# A nanobody on the Ig-like domain of the interleukin-11 receptor

The surface this nanobody covered was a stretch of beta sheet bordered by loops, where exposed hydrophobic side chains lay among polar and acidic ones. It belonged to the Ig-like C2-type domain of human interleukin-11 receptor subunit alpha. Every structure and binding outcome here was predicted, and none was measured.

Target sequence: PQAWGPPGVQYGQPGRSVKLCCPGVTAGDPVSWFRDGEPKLLQGPDSGLGHELVLAQADSTDEGTYICQTLDGALGGTVTLQLG

Starting nanobody: QWQLVESGGGLVQAGGSLRLSCTASGFTLRDHSAGWYRQTAGNEREWVAIINPGGGSAYADSVKGRFTISRDNAKNTVYLQMNSLKPEDTAVYYCAARKPPRSISEEISPPYWGQGTPVTVSS

Here is the predicted structure of the unmutated complex.
Amino acid sequence: PQAWGPPGVQYGQPGRSVKLCCPGVTAGDPVSWFRDGEPKLLQGPDSGLGHELVLAQADSTDEGTYICQTLDGALGGTVTLQLG
Amino acid sequence: QWQLVESGGGLVQAGGSLRLSCTASGFTLRDHSAGWYRQTAGNEREWVAIINPGGGSAYADSVKGRFTISRDNAKNTVYLQMNSLKPEDTAVYYCAARKPPRSISEEISPPYWGQGTPVTVSS
Repeated sequence: PQAWGPPGVQYGQPGRSVKLCCPGVTAGDPVSWFRDGEPKLLQGPDSGLGHELVLAQADSTDEGTYICQTLDGALGGTVTLQLG
Repeated sequence: QWQLVESGGGLVQAGGSLRLSCTASGFTLRDHSAGWYRQTAGNEREWVAIINPGGGSAYADSVKGRFTISRDNAKNTVYLQMNSLKPEDTAVYYCAARKPPRSISEEISPPYWGQGTPVTVSS
């Protein structure tokens, strides 16, 4: 299986907007985002298929590991969100 | 065998419209992200539009407001409606689809690609 760059930990504050950045992807490359253990792809208002995923008013239920990948599979990675 | 088949390309005058279709056989597009890339001679393939299984979509800046991606899961088909076409839109358009992983431990699936459908926009 193909592995992208090492997973990163990103920190945020509860109740604040949090932007997750897809490792190894730059502006202009759309990525799809999913949460580890979720059956559905993440969808949010304007949270985008860009290299950033925006979580409005994050809370403890948003903590965890997120996966991002480009449609063609050339780029992507994982990001772990911790709040506190 | 699994495949994606594009159709709807052709020759059109600037300002005109075309609708590209991409139909999957051998697998169900419902749980796939799907989209369109395009390529001109001598250049790298560039992303045009993407639609996720839940319906979220995104567009390259060069086509925003002119192109619309949509999906019809009952017909196992993804569409690209191209309006207000410009000569710069001339390219071979490729459909792609990829099943997102359901967990971090799931093996990353390679994308499916169509064969491409040429679009020529004359001035």

Numbering runs sequentially along each chain, without an antibody scheme. Initially, the binder's CDR3 loop reached across target W4, F34, I67 and Q69. CDR2 met target S32, L41 and L49, while the framework helped cover target L71 and D72. Each candidate was made from the current lead, the best design so far, and compared with it.

## CDR3 and the neighbouring binding face

The first candidate, P101I/I108P, changed CDR3, where P101 had rested against target F34 and I67, and I108 against target Q2 and W4. The variant was predicted to enhance affinity and became the current lead. I101 bridged target W4 and I67 and hydrogen-bonded through its backbone to Q69, while P108 kept only the W4 contact. Replacing proline frees a backbone NH, which may have helped at 101.

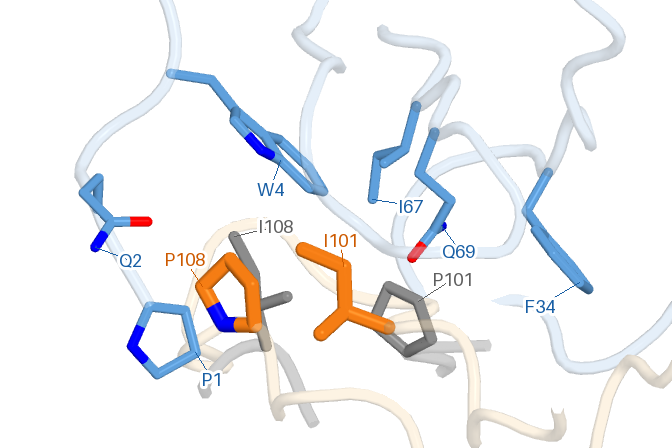
P101I/I108P beside target W4, F34, I67 and Q69, with old side chains gray, new ones orange and target residues blue. Throughout, dashed lines are the polar contacts of just the one model drawn; a bond that most other predictions lack is treated as absent in the text.

G35Y/A58G altered a CDR1 glycine that grazed target L71 and a CDR2 alanine lying against target L49. As a result, predicted affinity fell sharply. The complex could not be modelled reliably, so the new contacts were unknown. One possibility was that a tyrosine ring did not fit beside target L71.

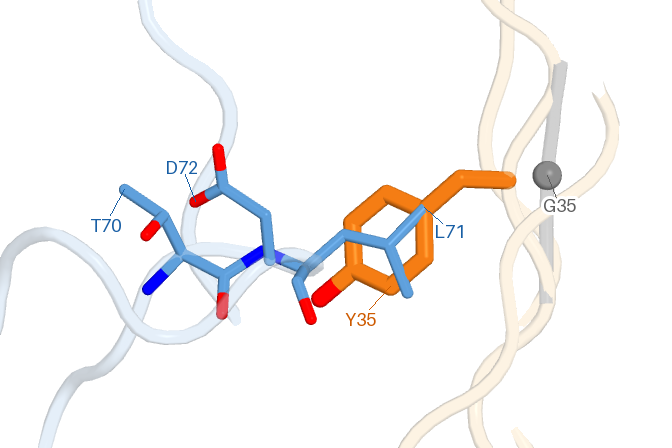
G35Y laid onto the earlier design's pose, near target T70, L71 and D72.

P100G/I104L replaced two CDR3 residues: P100, which touched target F34 and Q69, and I104, which touched target D36 and I67. When it came to this pair, modelled binding got much worse. No dependable arrangement emerged. Exchanging rigid proline for flexible glycine may have loosened the loop, although the two effects were not separated.

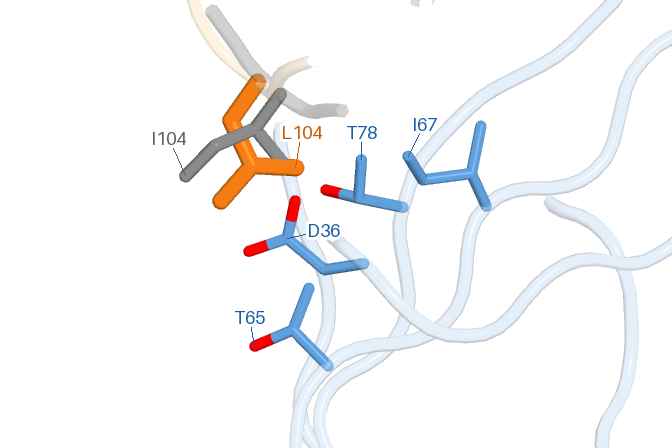
I104L laid onto the earlier design's pose, near target D36, T65, I67 and T78.

S57V/P108W changed a CDR2 serine that skimmed target S47 and L49, along with the CDR3 proline against target W4. Following these substitutions, the target was predicted to be bound better, and this candidate became the current lead. V57 only brushed target D46, but W108 spread across target A3, W4 and G73 and hydrogen-bonded to the G73 backbone. That coverage may have helped, as might valine's preference for an extended backbone.

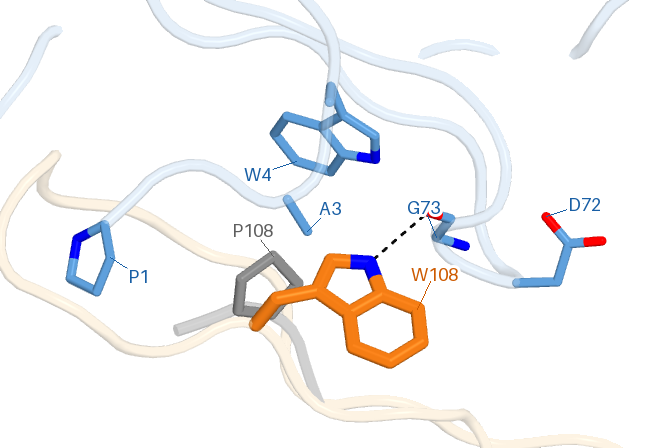
P108W beside target A3, W4, D72 and G73.

G35F/W108L exchanged that tryptophan, which covered target A3, W4 and G73, and the CDR1 glycine near target L71. In the prediction, this variant engaged the target far less strongly than the current lead did. Its placement was too uncertain to read contacts from. Crowding at binder position 35 would explain both aromatic substitutions there, though leucine at 108 could also have contributed.

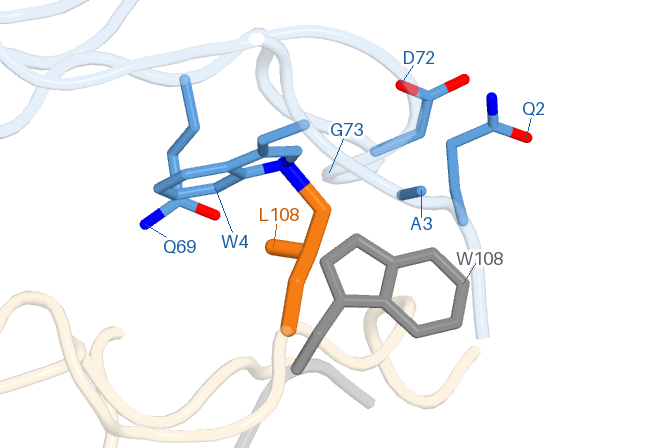
W108L beside target A3, W4, Q69 and G73.

## Around target F34, P39 and L71

R102I/S105Y lay within CDR3. R102 leaned on target F34 and P39 and shared a backbone hydrogen bond with target G37, whereas S105 had no lasting partner. In models of the complex, the variant bound about as favorably as the current lead, which was kept. I102 preserved those contacts and Y105 found no steady ones, suggesting that position 102 did not need a positive charge.

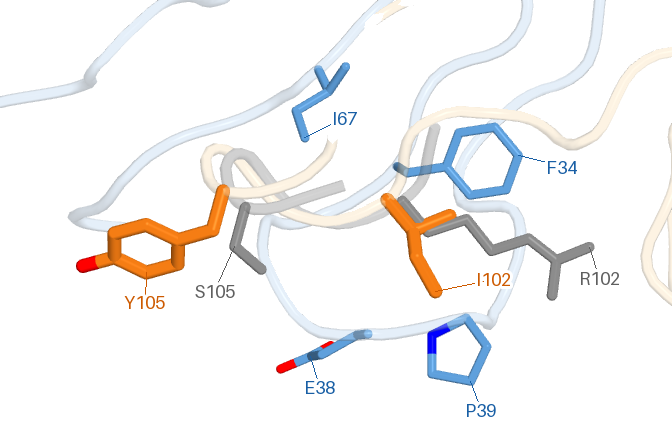
R102I/S105Y beside target F34, E38, P39 and I67.

R98Q/R102K changed two CDR3 arginines. R98 hydrogen-bonded to target Q69 and lay along L71, D72 and G73, while R102 met target F34 and P39. The variant was predicted to lower affinity greatly, and no trustworthy structure resulted. Since lysine resembles arginine and position 102 had accepted isoleucine, the likelier cause was losing R98's reach and charge beside acidic target D72.

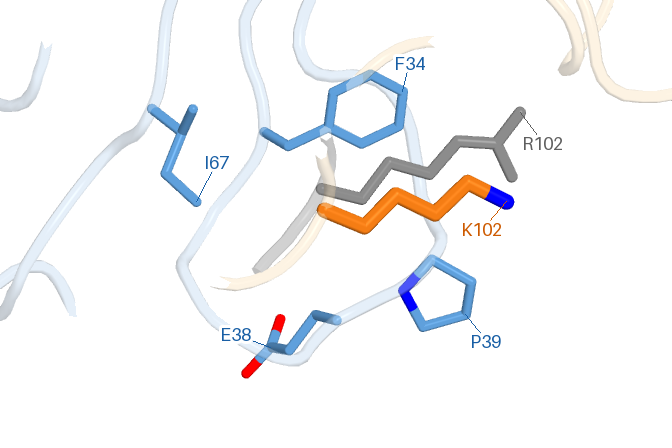
R102K beside target F34, E38, P39 and I67.

I50T/A96G shortened CDR2's I50, which contacted target P30 and L71, and CDR3's A96, which just reached L71. As a result, computed affinity dropped steeply. T50 touched target P45 in place of its former partners, while G96 still grazed L71. A small polar threonine probably covered this hydrophobic patch less well, and the glycine may have added flexibility.

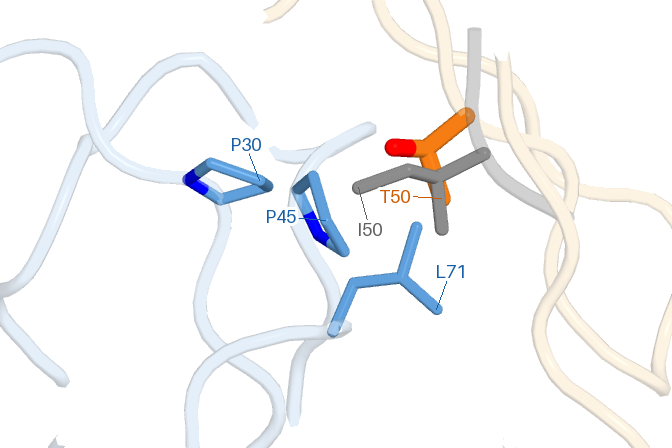
I50T beside target P30, P45 and L71.

S103V/E106M made two CDR3 positions hydrophobic. S103 had lightly touched target D36, G37 and I67, and E106 had no consistent contact. For this pair, predicted binding got much worse. V103 remained peripheral and M106 stayed unengaged, so their own contacts explained little. Binder R102 lost target P39 and binder I104 lost target I67, perhaps reflecting a change in loop shape.

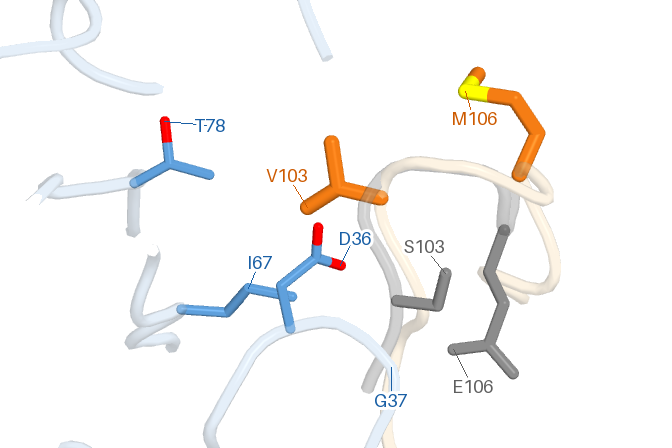
S103V/E106M beside target D36, G37, I67 and T78.

S33R/A34M enlarged adjacent CDR1 residues, each in glancing contact with target L71. Following the change, the target was expected to be bound far worse than by the current lead. The model gave no reliable placement. Two long side chains may have overfilled the space near the target or disturbed the nanobody's own packing.

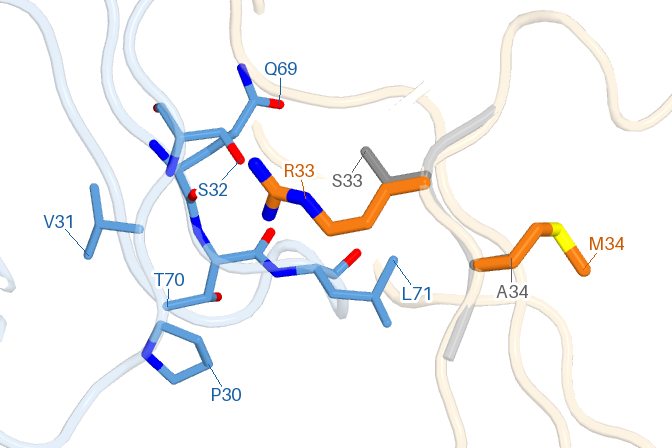
S33R/A34M laid onto the earlier design's pose, near target P30, S32, Q69 and L71.

R98S/R102M revisited the arginine along target Q69 and L71 to G73, and the one against target F34 and P39. The modelled variant engaged the target much less strongly than the current lead did. M102 retained its predecessor's contacts. S98 hydrogen-bonded to the backbone of target L71 but lost the Q69 bond and the packing along that loop, again pointing to position 98 as the likely cause.

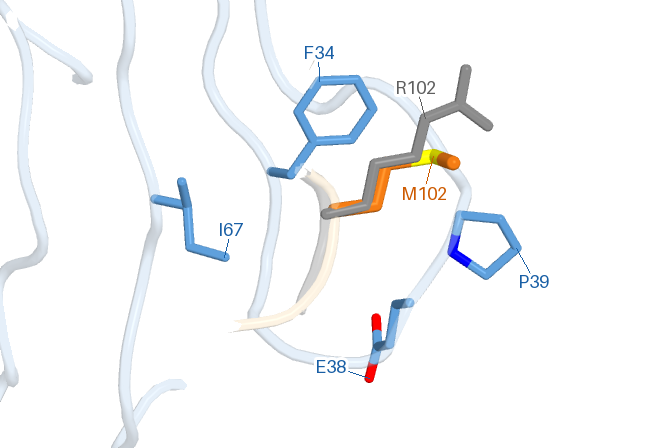
R102M beside target F34, E38, P39 and I67.

## CDR2 and its partner loops

G56I/A58L added bulk to CDR2, where G56 brushed target D46 and A58 sat against target P45. In the computed complex, the variant bound far less favorably than the current lead. I56 only skimmed target Q43, L58 met target P30, and binder W108 traded target A3 for P1. The larger side chains may have changed how the binder was seated.

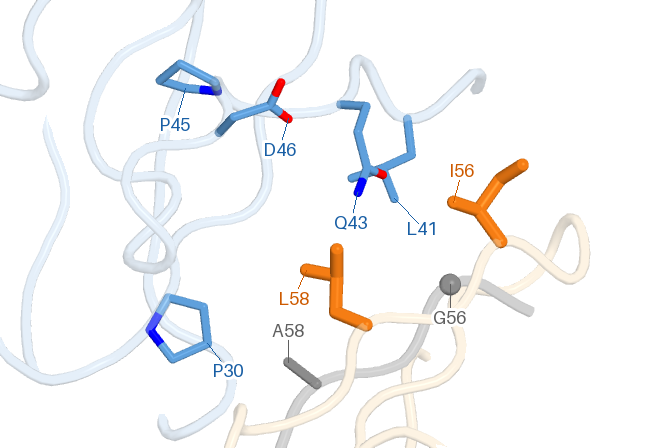
G56I/A58L beside target P30, Q43, P45 and D46.

R102K/I104F changed the CDR3 arginine on target F34 and P39 and the isoleucine on target D36 and I67. This variant was predicted to lower affinity. K102 kept the arginine's contacts. F104 held its backbone hydrogen bond to target D36, but its packing moved from D36 and I67 to T78, suggesting that a flat ring suited this spot less well than a branched chain.

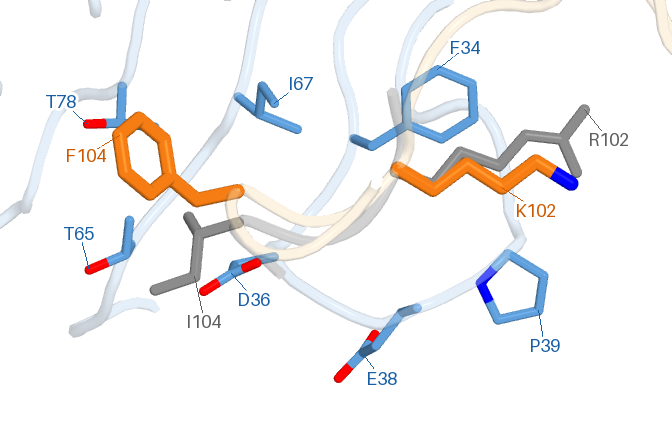
R102K/I104F beside target F34, D36, P39, I67 and T78.

N52D/I104L altered the same isoleucine on target D36 and I67, plus a CDR2 asparagine that hydrogen-bonded to target S32 and touched L41. With these substitutions, predicted affinity roughly held, and the current lead stayed. D52 lost the S32 bond and lay against target L41 and L49. L104 kept the isoleucine's contacts and added target T78, so leucine appeared to be an acceptable alternative.

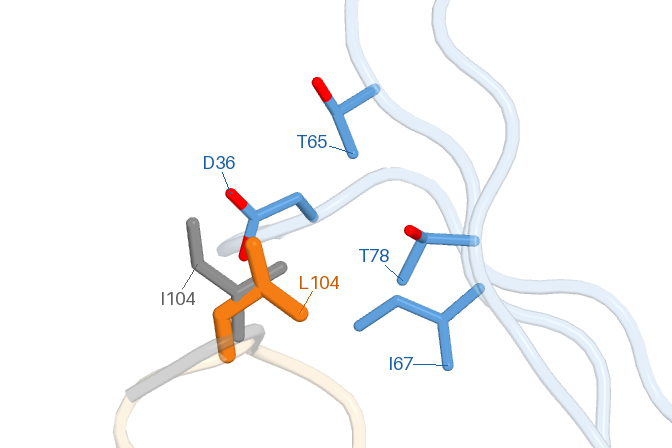
I104L beside target D36, T65, I67 and T78.

N52D/W108I paired that change near target S32 and L41 with replacement of the tryptophan on target A3, W4 and G73. When it came to this combination, modelled binding got better, making it the current lead. D52 touched only target L41 and I108 only W4, but binder R98 gained hydrogen bonds to the backbone of target T70 and L71, and binder P100 regained target Q69. A smaller residue at 108 may have let CDR3 settle differently, though neither substitution was tested alone.

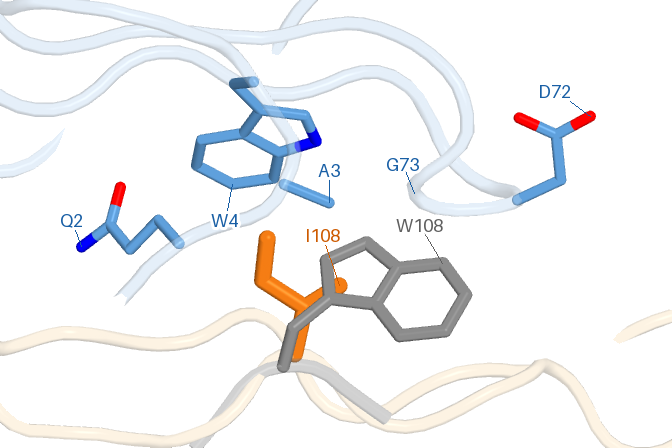
W108I beside target A3, W4, D72 and G73.

S33N/G56L changed a CDR1 serine now resting on target L71 and a CDR2 glycine with no stable contact. Following these substitutions, the target was predicted to be bound worse than by the current lead. Yet N33 kept L71 and hydrogen-bonded to target S32, while L56 reached target Q43, G48 and L49. The contacts did not explain the decline, although losing glycine might have strained the CDR2 turn.

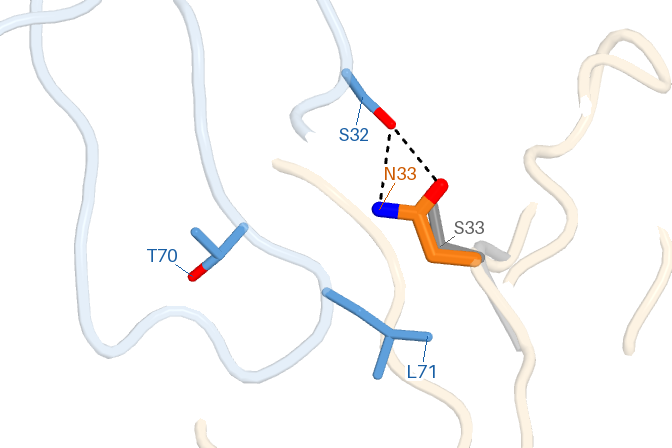
S33N beside target S32, T70 and L71.

A58M/P100Y replaced a CDR2 alanine that no longer had a steady partner and the CDR3 proline on target F34 and Q69. In the prediction, this variant engaged the target far less strongly than the current lead did. The binder shifted, with M58 meeting target P30 and Y100 keeping only F34. Binder R98 lost its hydrogen bonds to target Q69 and L71 and moved toward G73 and A74. The added bulk plausibly pushed CDR3 out of register.

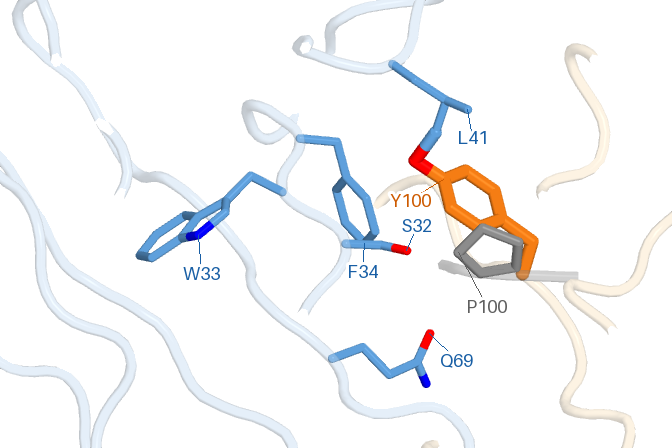
P100Y beside target S32, F34, L41 and Q69.

## The whole interface

The best design overall was the N52D/W108I candidate. It differed from the start by N52D/S57V/P101I, since position 108 had returned to isoleucine. It was predicted to bind far better than the start, with moderate confidence in the modelled interface.

Final nanobody: QWQLVESGGGLVQAGGSLRLSCTASGFTLRDHSAGWYRQTAGNEREWVAIIDPGGGVAYADSVKGRFTISRDNAKNTVYLQMNSLKPEDTAVYYCAARKPIRSISEEISPPYWGQGTPVTVSS

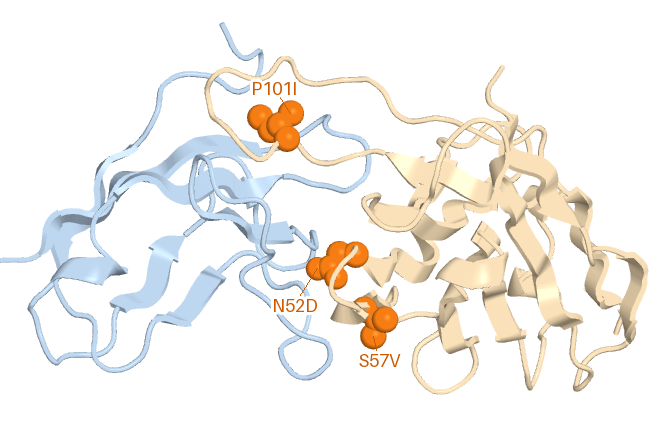
The final complex, with the target pale blue, the binder pale orange and side chains that differ from the start shown as orange spheres.

Because substitutions came in pairs, preferences at single positions remained inferences. The predictions favored an interface carried by CDR3: a long, hydrogen-bonding arginine at 98 along target Q69 to G73, proline at 100 against target F34, and isoleucine at 101 between target W4 and I67. Binder position 104 suited isoleucine or leucine against target I67. Position 102 kept its main contacts with several different side chains, and isoleucine at 108 sufficed to cover target W4.

Outside CDR3, the predictions favored hydrophobic cover for target P30 and L71, supplied by binder Y37, W47 and I50, with D52 and V57 retained in CDR2. They disfavored candidates that enlarged binder positions 33 to 35, 56 or 58, shortened R98 or I50, replaced P100, put an aromatic ring at 104, or made 103 and 106 hydrophobic together.